Side-chain swaps in a minibinder against a mannose-6-phosphate isomerase domain protein

The target was a mannose-6-phosphate isomerase type II C-terminal domain-containing protein from unclassified Candidatus Omnitrophota: MAEQGERLLNICHRPWGHYEILRKGTGFEVKLLELDPSLRFSLQKHFRRSEKWIVVSGEGIVELGQQKISIKKGSFIDVPIGEIHRVYNTGKVPLVIIEVQIGDYLEEDDIVRFEDDFGRVTPSSPA

The starting binder had 70 residues: NRLMTKIEVIIEFIILLAEVTAERGDQEAANLLYKFAALFEDEEGDEEYPYTKEEFRAEMREEIKEYLNQ

Predicted structure:
Amino acid sequence: MAEQGERLLNICHRPWGHYEILRKGTGFEVKLLELDPSLRFSLQKHFRRSEKWIVVSGEGIVELGQQKISIKKGSFIDVPIGEIHRVYNTGKVPLVIIEVQIGDYLEEDDIVRFEDDFGRVTPSSPA
Amino acid sequence: NRLMTKIEVIIEFIILLAEVTAERGDQEAANLLYKFAALFEDEEGDEEYPYTKEEFRAEMREEIKEYLNQ
Repeated sequence: MAEQGERLLNICHRPWGHYEILRKGTGFEVKLLELDPSLRFSLQKHFRRSEKWIVVSGEGIVELGQQKISIKKGSFIDVPIGEIHRVYNTGKVPLVIIEVQIGDYLEEDDIVRFEDDFGRVTPSSPA
Repeated sequence: NRLMTKIEVIIEFIILLAEVTAERGDQEAANLLYKFAALFEDEEGDEEYPYTKEEFRAEMREEIKEYLNQ
């Protein structure tokens, strides 16, 4: 998993693409997410963090609760704590998102997956 | 000297990303990042960080430049 630290080279590979931790501090984390074309995240939620996203390149669809929201360069998404969400790159180029996480526990095991194209639907350790 | 709050650190980090992005020639992306930073002005976060704004900017700007130049 990505290491907390002073270095910005914290690339974590995932089946849908990769993410990089740009900054981690007490109570927040900034990531750059890159989704490959036609791939999507697991349908998931987090118990101890909220997220805000800005789309800097590409396009796609966000599932947010029961809503489906089209996103493109310049779109903002606010993910409250506990909200079920998934990002889907519906385009032909990488979907690049800067994500800011805010919460009291920001480790990668704070996740429950409901659907996953890559077979990762197993209980995660909750925070 | 005045230390930053958590929210100020988040805002300033995004602003630094925007500044370096603009220097690299992508003003449109930089402008989006400035707007993104503004969205955090109403977030709660009183925690103090052990940095003044000047110290944070000096250290973080170089780290961001190194990251983006890879």

The site lay mostly on the target's strands, where hydrophobic Leu22, Phe28, Val30, Ile54, Phe76, Val100 and Ile102 were accompanied by charged Arg23 and Lys52. Target loops supplied Thr26 and Lys73. All structures here were computed, so every effect on binding is a prediction rather than a measurement.

Each variant was made from the best binder so far, called the parent sequence, and compared with it. Residues belong to the binder unless marked as the target's.

1. Glu43Pro came with Glu63Asp. Loop residue Glu43 had formed a salt bridge with target Lys52 and touched target Ile102, while Glu63 in helix 3 had no steady partner. The model predicted impaired binding. Pro43 made no lasting contact, and Asp63 only grazed target Leu8. Losing the salt bridge was a plausible cost, though the swaps were not separated.

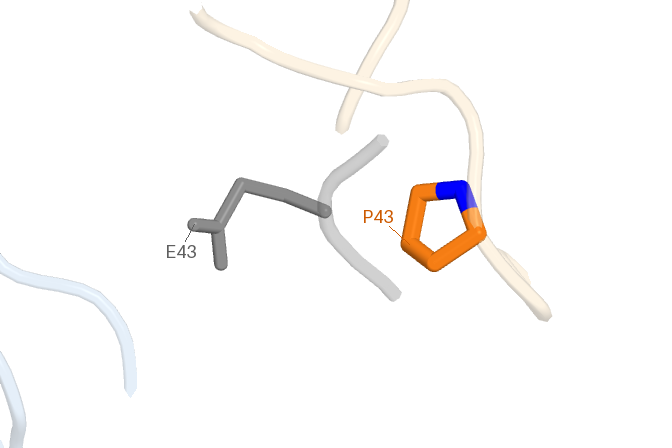
Glu43Pro is shown with the old binder laid onto the new pose, the old side chain gray and the new orange; target residues, elsewhere blue, are too distant to be drawn. Here and below, any dashes link polar atoms that lie close in one sampled model; the description keeps to bonds found in a majority of the models.

2. Glu63Arg reversed the charge of that same unengaged helix 3 residue. Following the swap, the complex was predicted to be less stable. Arg63 sat near target Arg23, suggesting repulsion that a new contact between Tyr67 and target Leu32 did not offset.

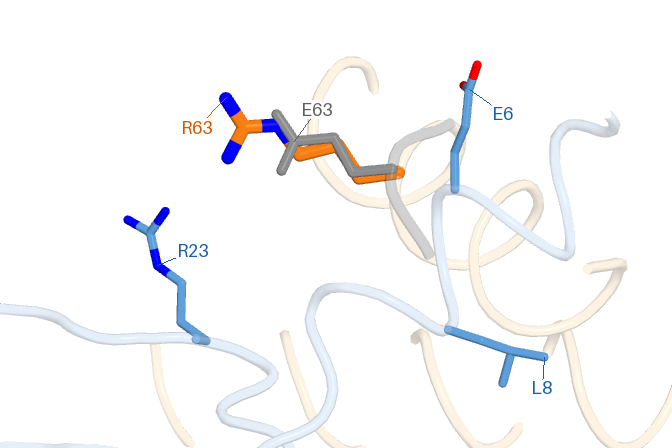
Glu63Arg is shown with target Glu6, Leu8 and Arg23.

3. Tyr49Gln replaced a loop residue that had rested against target Gly25, Thr26 and Phe28 and hydrogen-bonded to that threonine's backbone. In the model, the swap seemed to help binding, and it was carried forward. Gln49 kept the hydrogen bond without the ring's packing, and Tyr51 gained a hydrogen bond to target Arg23. A slimmer polar side chain may have let the loop settle better.

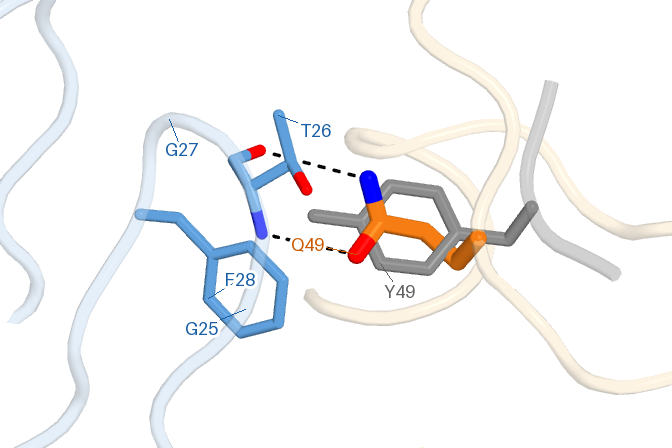
Tyr49Gln is shown with target Gly25, Thr26, Gly27 and Phe28.

4. Ile14Ser was paired with Glu47Ser. Ile14 in helix 1 had just brushed target Val100, and loop residue Glu47 had leaned on target Thr26. Versus the parent sequence, the variant was predicted to bind far worse. Ser14 lost its contact and Ser47 scarcely reached target Thr26, although Asp26 gained a salt bridge to target Lys73. These small changes hardly explained the drop; perhaps Ile14 supported the binder's own core.

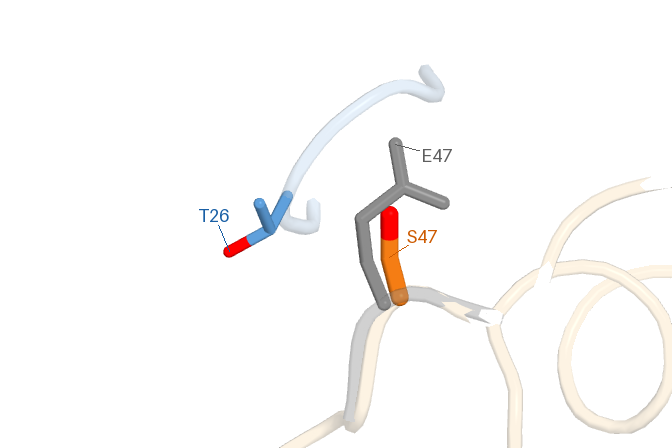
Glu47Ser is shown with target Thr26.

5. Glu43Asp shortened the loop residue lying against target Lys52 and Ile102, while Glu59Phe changed a helix 3 residue with no steady contact. The computed outcome was a large loss of binding. Asp43 kept the salt bridge but not the packing, Phe59 grazed target Arg23, and Gln49 lost its hydrogen bond. Glutamate's reach may have mattered as well as its charge, but either swap could have been responsible.

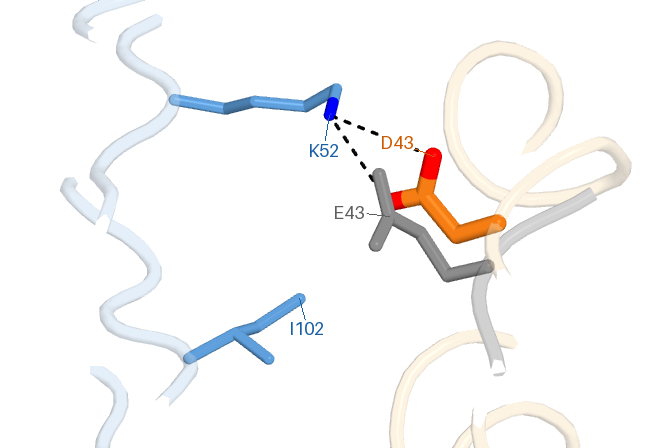
Glu43Asp is shown with target Lys52 and Ile102.

6. Phe40Tyr added a hydroxyl to a helix 2 ring nestled against target Lys52, Val100 and Ile102. This binder was predicted to underperform the parent sequence by a wide margin. Tyr40 touched the same residues, so the contacts gave no explanation. The hydroxyl may have been costly to bury in a largely nonpolar spot.

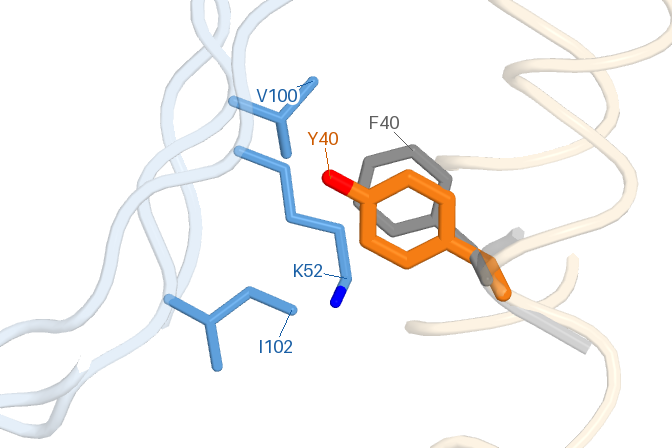
Phe40Tyr is shown with target Lys52, Val100 and Ile102.

7. Glu12Asn accompanied Gln49Tyr. Glu12 in helix 1 had no lasting target contact, and Gln49 had bonded to the backbone of target Thr26. Modelling indicated impaired binding. Asn12 stayed unengaged, while Tyr49 kept the bond and recovered its earlier packing. This agreed with the preference for glutamine in variant 3, though Asn12 may have contributed.

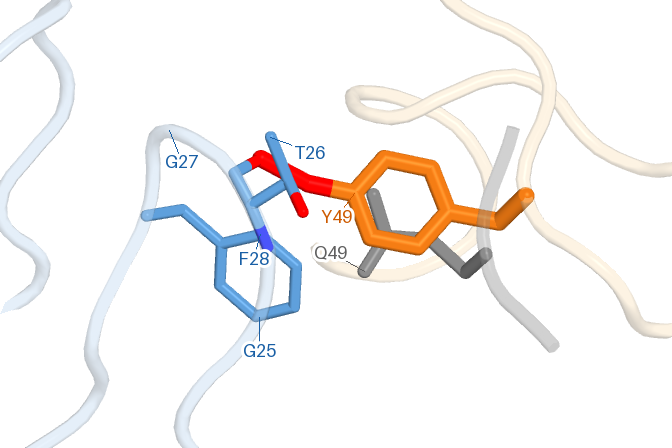
Gln49Tyr is shown with target Gly25, Thr26, Gly27 and Phe28.

8. Phe13Asp came with Glu63Val. Phe13 in helix 1 had covered target Leu22, Arg23 and Val30, whereas Glu63 had no steady partner. Following these swaps, the modelled complex was far less stable. Asp13 formed a salt bridge with target Arg23 but left both hydrophobic partners. Val63 met target Arg7, and Phe56 met target Arg23. The new contacts probably could not replace the ring's nonpolar surface, although Phe13Asp was not tested alone.

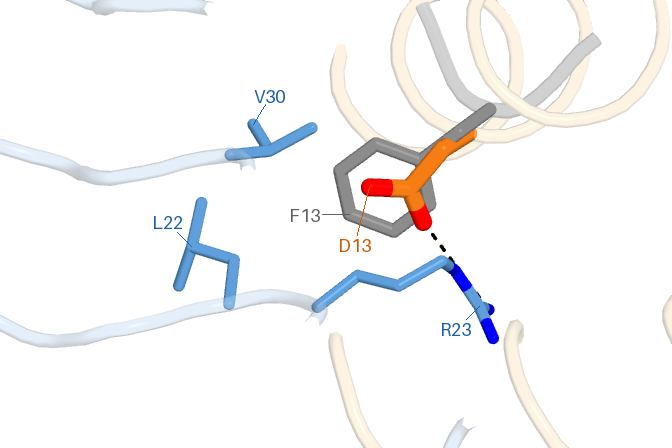
Phe13Asp is shown with target Leu22, Arg23 and Val30.

9. Gln49Leu changed the loop residue bonded to the backbone of target Thr26. The swap seemed to hurt predicted binding badly. Leu49 lay against target Thr26 and Phe28, but its side chain could not hydrogen-bond. Since glutamine and tyrosine both made that bond, its loss was the likely cause.

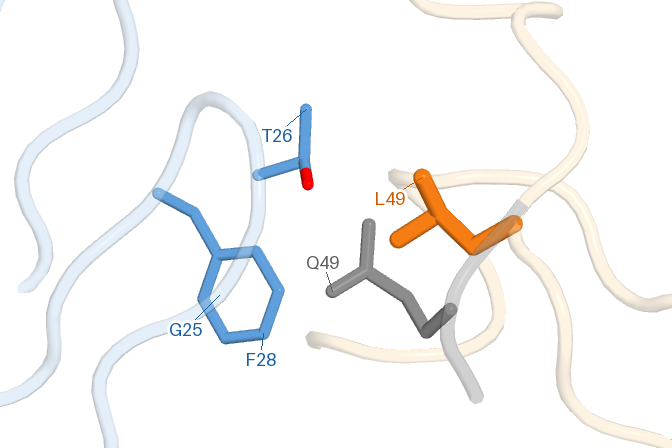
Gln49Leu is shown with target Gly25, Thr26 and Phe28.

10. Met60Gln and Glu62Lys both lay in helix 3, where Met60 had touched target Arg23 and Glu62 had no steady contact. Versus the parent sequence, the variant was predicted to bind better, and both swaps were kept. Gln60 still touched target Arg23 and Lys62 remained free, so the contacts left the gain unexplained. An amide may suit a neighbouring arginine, but neither swap was isolated.

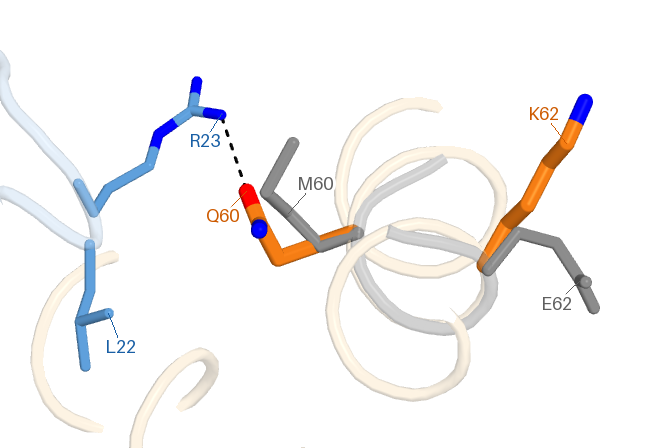
Met60Gln and Glu62Lys are shown with target Leu22 and Arg23.

11. Leu33Met and Phe40Gln altered helix 2. Leu33 had lightly touched target Ile54 and Ile98, and Phe40 had pressed against target Lys52, Val100 and Ile102. The predicted outcome was a large loss of binding. Met33 settled on target Ile98, but Gln40 retained only target Lys52, and Glu43 lost its packing. Together with variant 6, this suggested that position 40 needed a nonpolar ring.

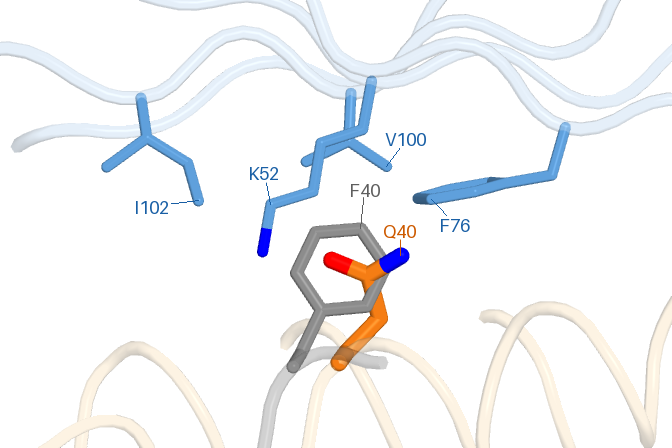
Phe40Gln is shown with target Lys52, Phe76, Val100 and Ile102.

12. Gln49Tyr and Gln60Tyr replaced the glutamines contacting target Thr26 and Arg23, respectively. This binder fell far short of the parent sequence in predicted binding. Both tyrosines hydrogen-bonded to those partners and Glu63 gained a salt bridge to target Arg7, but Tyr51 lost its bond to target Arg23. The bulky rings may have disturbed the arrangement around that arginine.

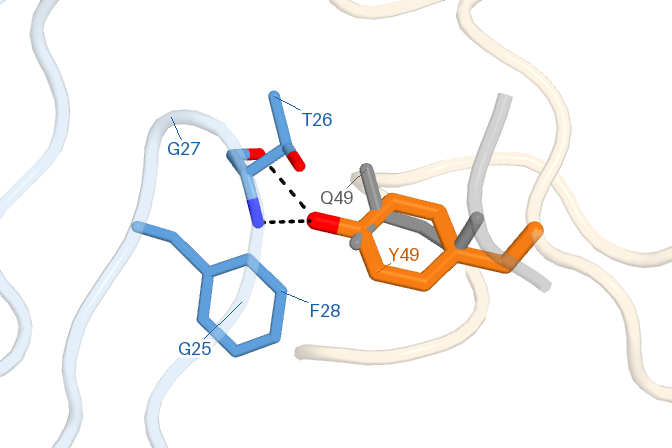
Gln49Tyr is shown with target Gly25, Thr26, Gly27 and Phe28.

13. Ala29Met was combined with Glu63Arg. Ala29 in helix 2 had no steady contact, and Glu63 by now grazed target Arg23. The model predicted improved binding, and both swaps entered the parent sequence. Met29 reached target Ile54, Val56 and Lys73. Arg63 again sat near target Arg23, which gained a salt bridge from Glu59. Added hydrophobic packing or the new bridge may have outweighed the repulsion suspected in variant 2, but Ala29Met was never tried alone.

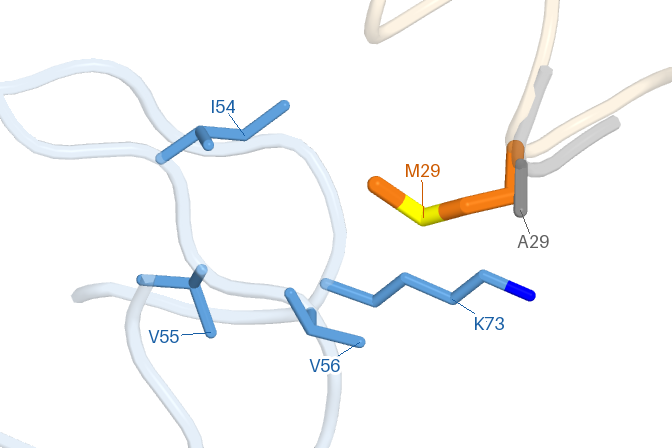
Ala29Met is shown with target Ile54, Val55, Val56 and Lys73.

14. Lys6Thr came with Glu59Asp. Lys6 in helix 1 had lain against target Gly27 and Phe28, and Glu59 had paired with target Arg23. Following the swaps, the modelled complex was about equally stable, and the parent sequence stayed. Thr6 touched target Phe28 and bonded to the backbone of target Thr26. Asp59 preserved its salt bridge, while Glu28 lost one to target Lys73. Gains and losses apparently balanced.

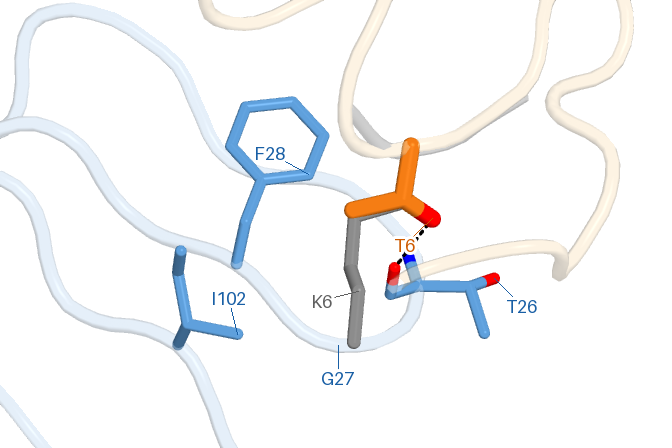
Lys6Thr is shown with target Thr26, Gly27, Phe28 and Ile102.

15. Ile14Thr was paired with Asp26Ala. Ile14 had brushed target Val100, and loop residue Asp26 had formed a salt bridge with target Lys73. The pair seemed to hurt predicted binding severely. The binder could not be placed reliably on the target, so no new contacts could be read. As in variant 4, a polar residue at position 14 may have weakened the fold, though removing Asp26's charge could also have mattered.

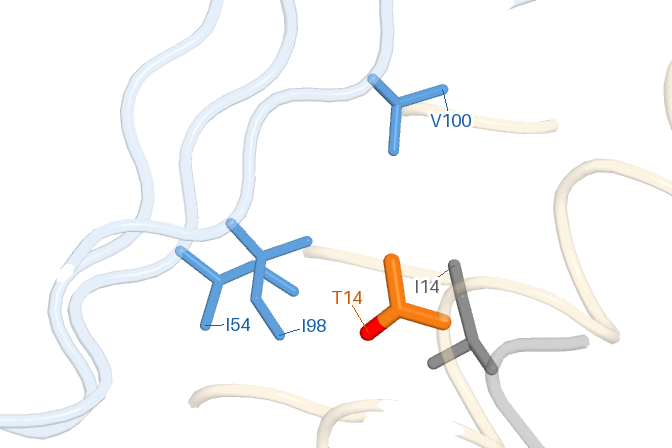
Ile14Thr is shown with target Ile54, Ile98 and Val100.

16. Glu28Arg reversed a helix 2 charge that had paired with target Lys73. Versus the parent sequence, the variant was predicted to bind about equally well, and it was not adopted. Arg28 had no lasting target contact. The bridge was probably dispensable, perhaps because Asp26 also served that lysine.

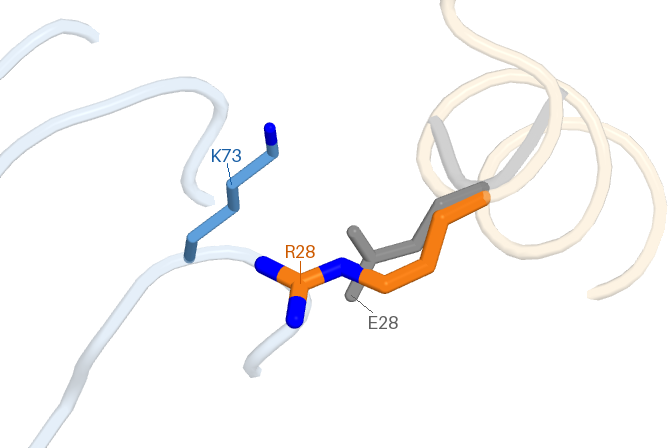
Glu28Arg is shown with target Lys73.

17. Glu59Trp replaced the helix 3 residue salt-bridged to target Arg23. The computed outcome was a loss of binding. Trp59 only skimmed that arginine. Glu47 and Gln49 lost packing on target Thr26 and Phe28, respectively, though Tyr67 reached target Leu32. Since aspartate had been tolerated in variant 14, negative charge was probably what mattered here.

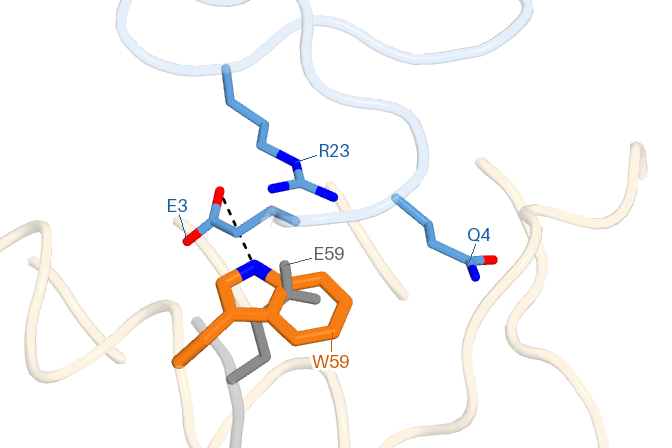
Glu59Trp is shown with target Glu3, Gln4 and Arg23.

The best design was variant 13, carrying Ala29Met, Tyr49Gln, Met60Gln, Glu62Lys and Glu63Arg. It was predicted to bind far better than the start, with a confidently modelled interface.

Its sequence was: NRLMTKIEVIIEFIILLAEVTAERGDQEMANLLYKFAALFEDEEGDEEQPYTKEEFRAEQRKRIKEYLNQ

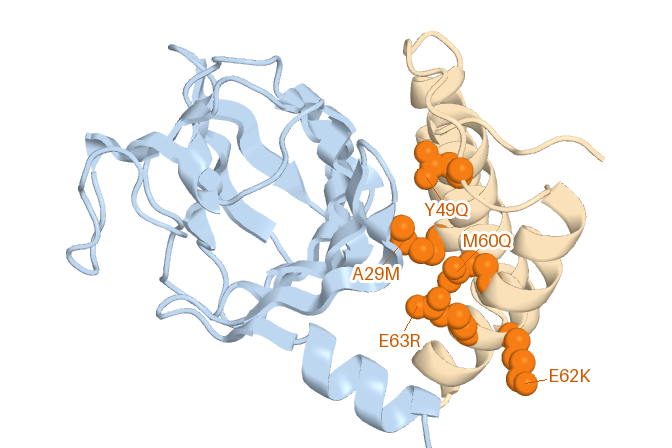
The final complex is shown with the target pale blue, the binder pale orange and the side chains that differ from the start as orange spheres.

The predictions favored a hydrophobic binder face on the target's strands. Phe40 sat on target Val100 and Ile102, Phe13 on target Leu22 and Val30, and Met29 on target Ile54 and Val56, though only position 40 was tested alone. Val9, Ile10, Phe36, Leu39 and Tyr67 also carried the interface but were never varied.

Around that face, the predictions favored polar partners: glutamine at 49 for the backbone of target Thr26, glutamate at 43 for target Lys52, and an acid at 59, alongside Tyr51 and Gln60, for target Arg23. Positions 6 and 28 tolerated the swaps tried. The models argued against polar groups at 40, leucine or tyrosine at 49 and tryptophan at 59. Less directly, through paired swaps, they disfavored polar residues at 13 and 14 and tyrosine at 60. Arginine at 63 was unfavorable when tried alone, despite its place in the final design.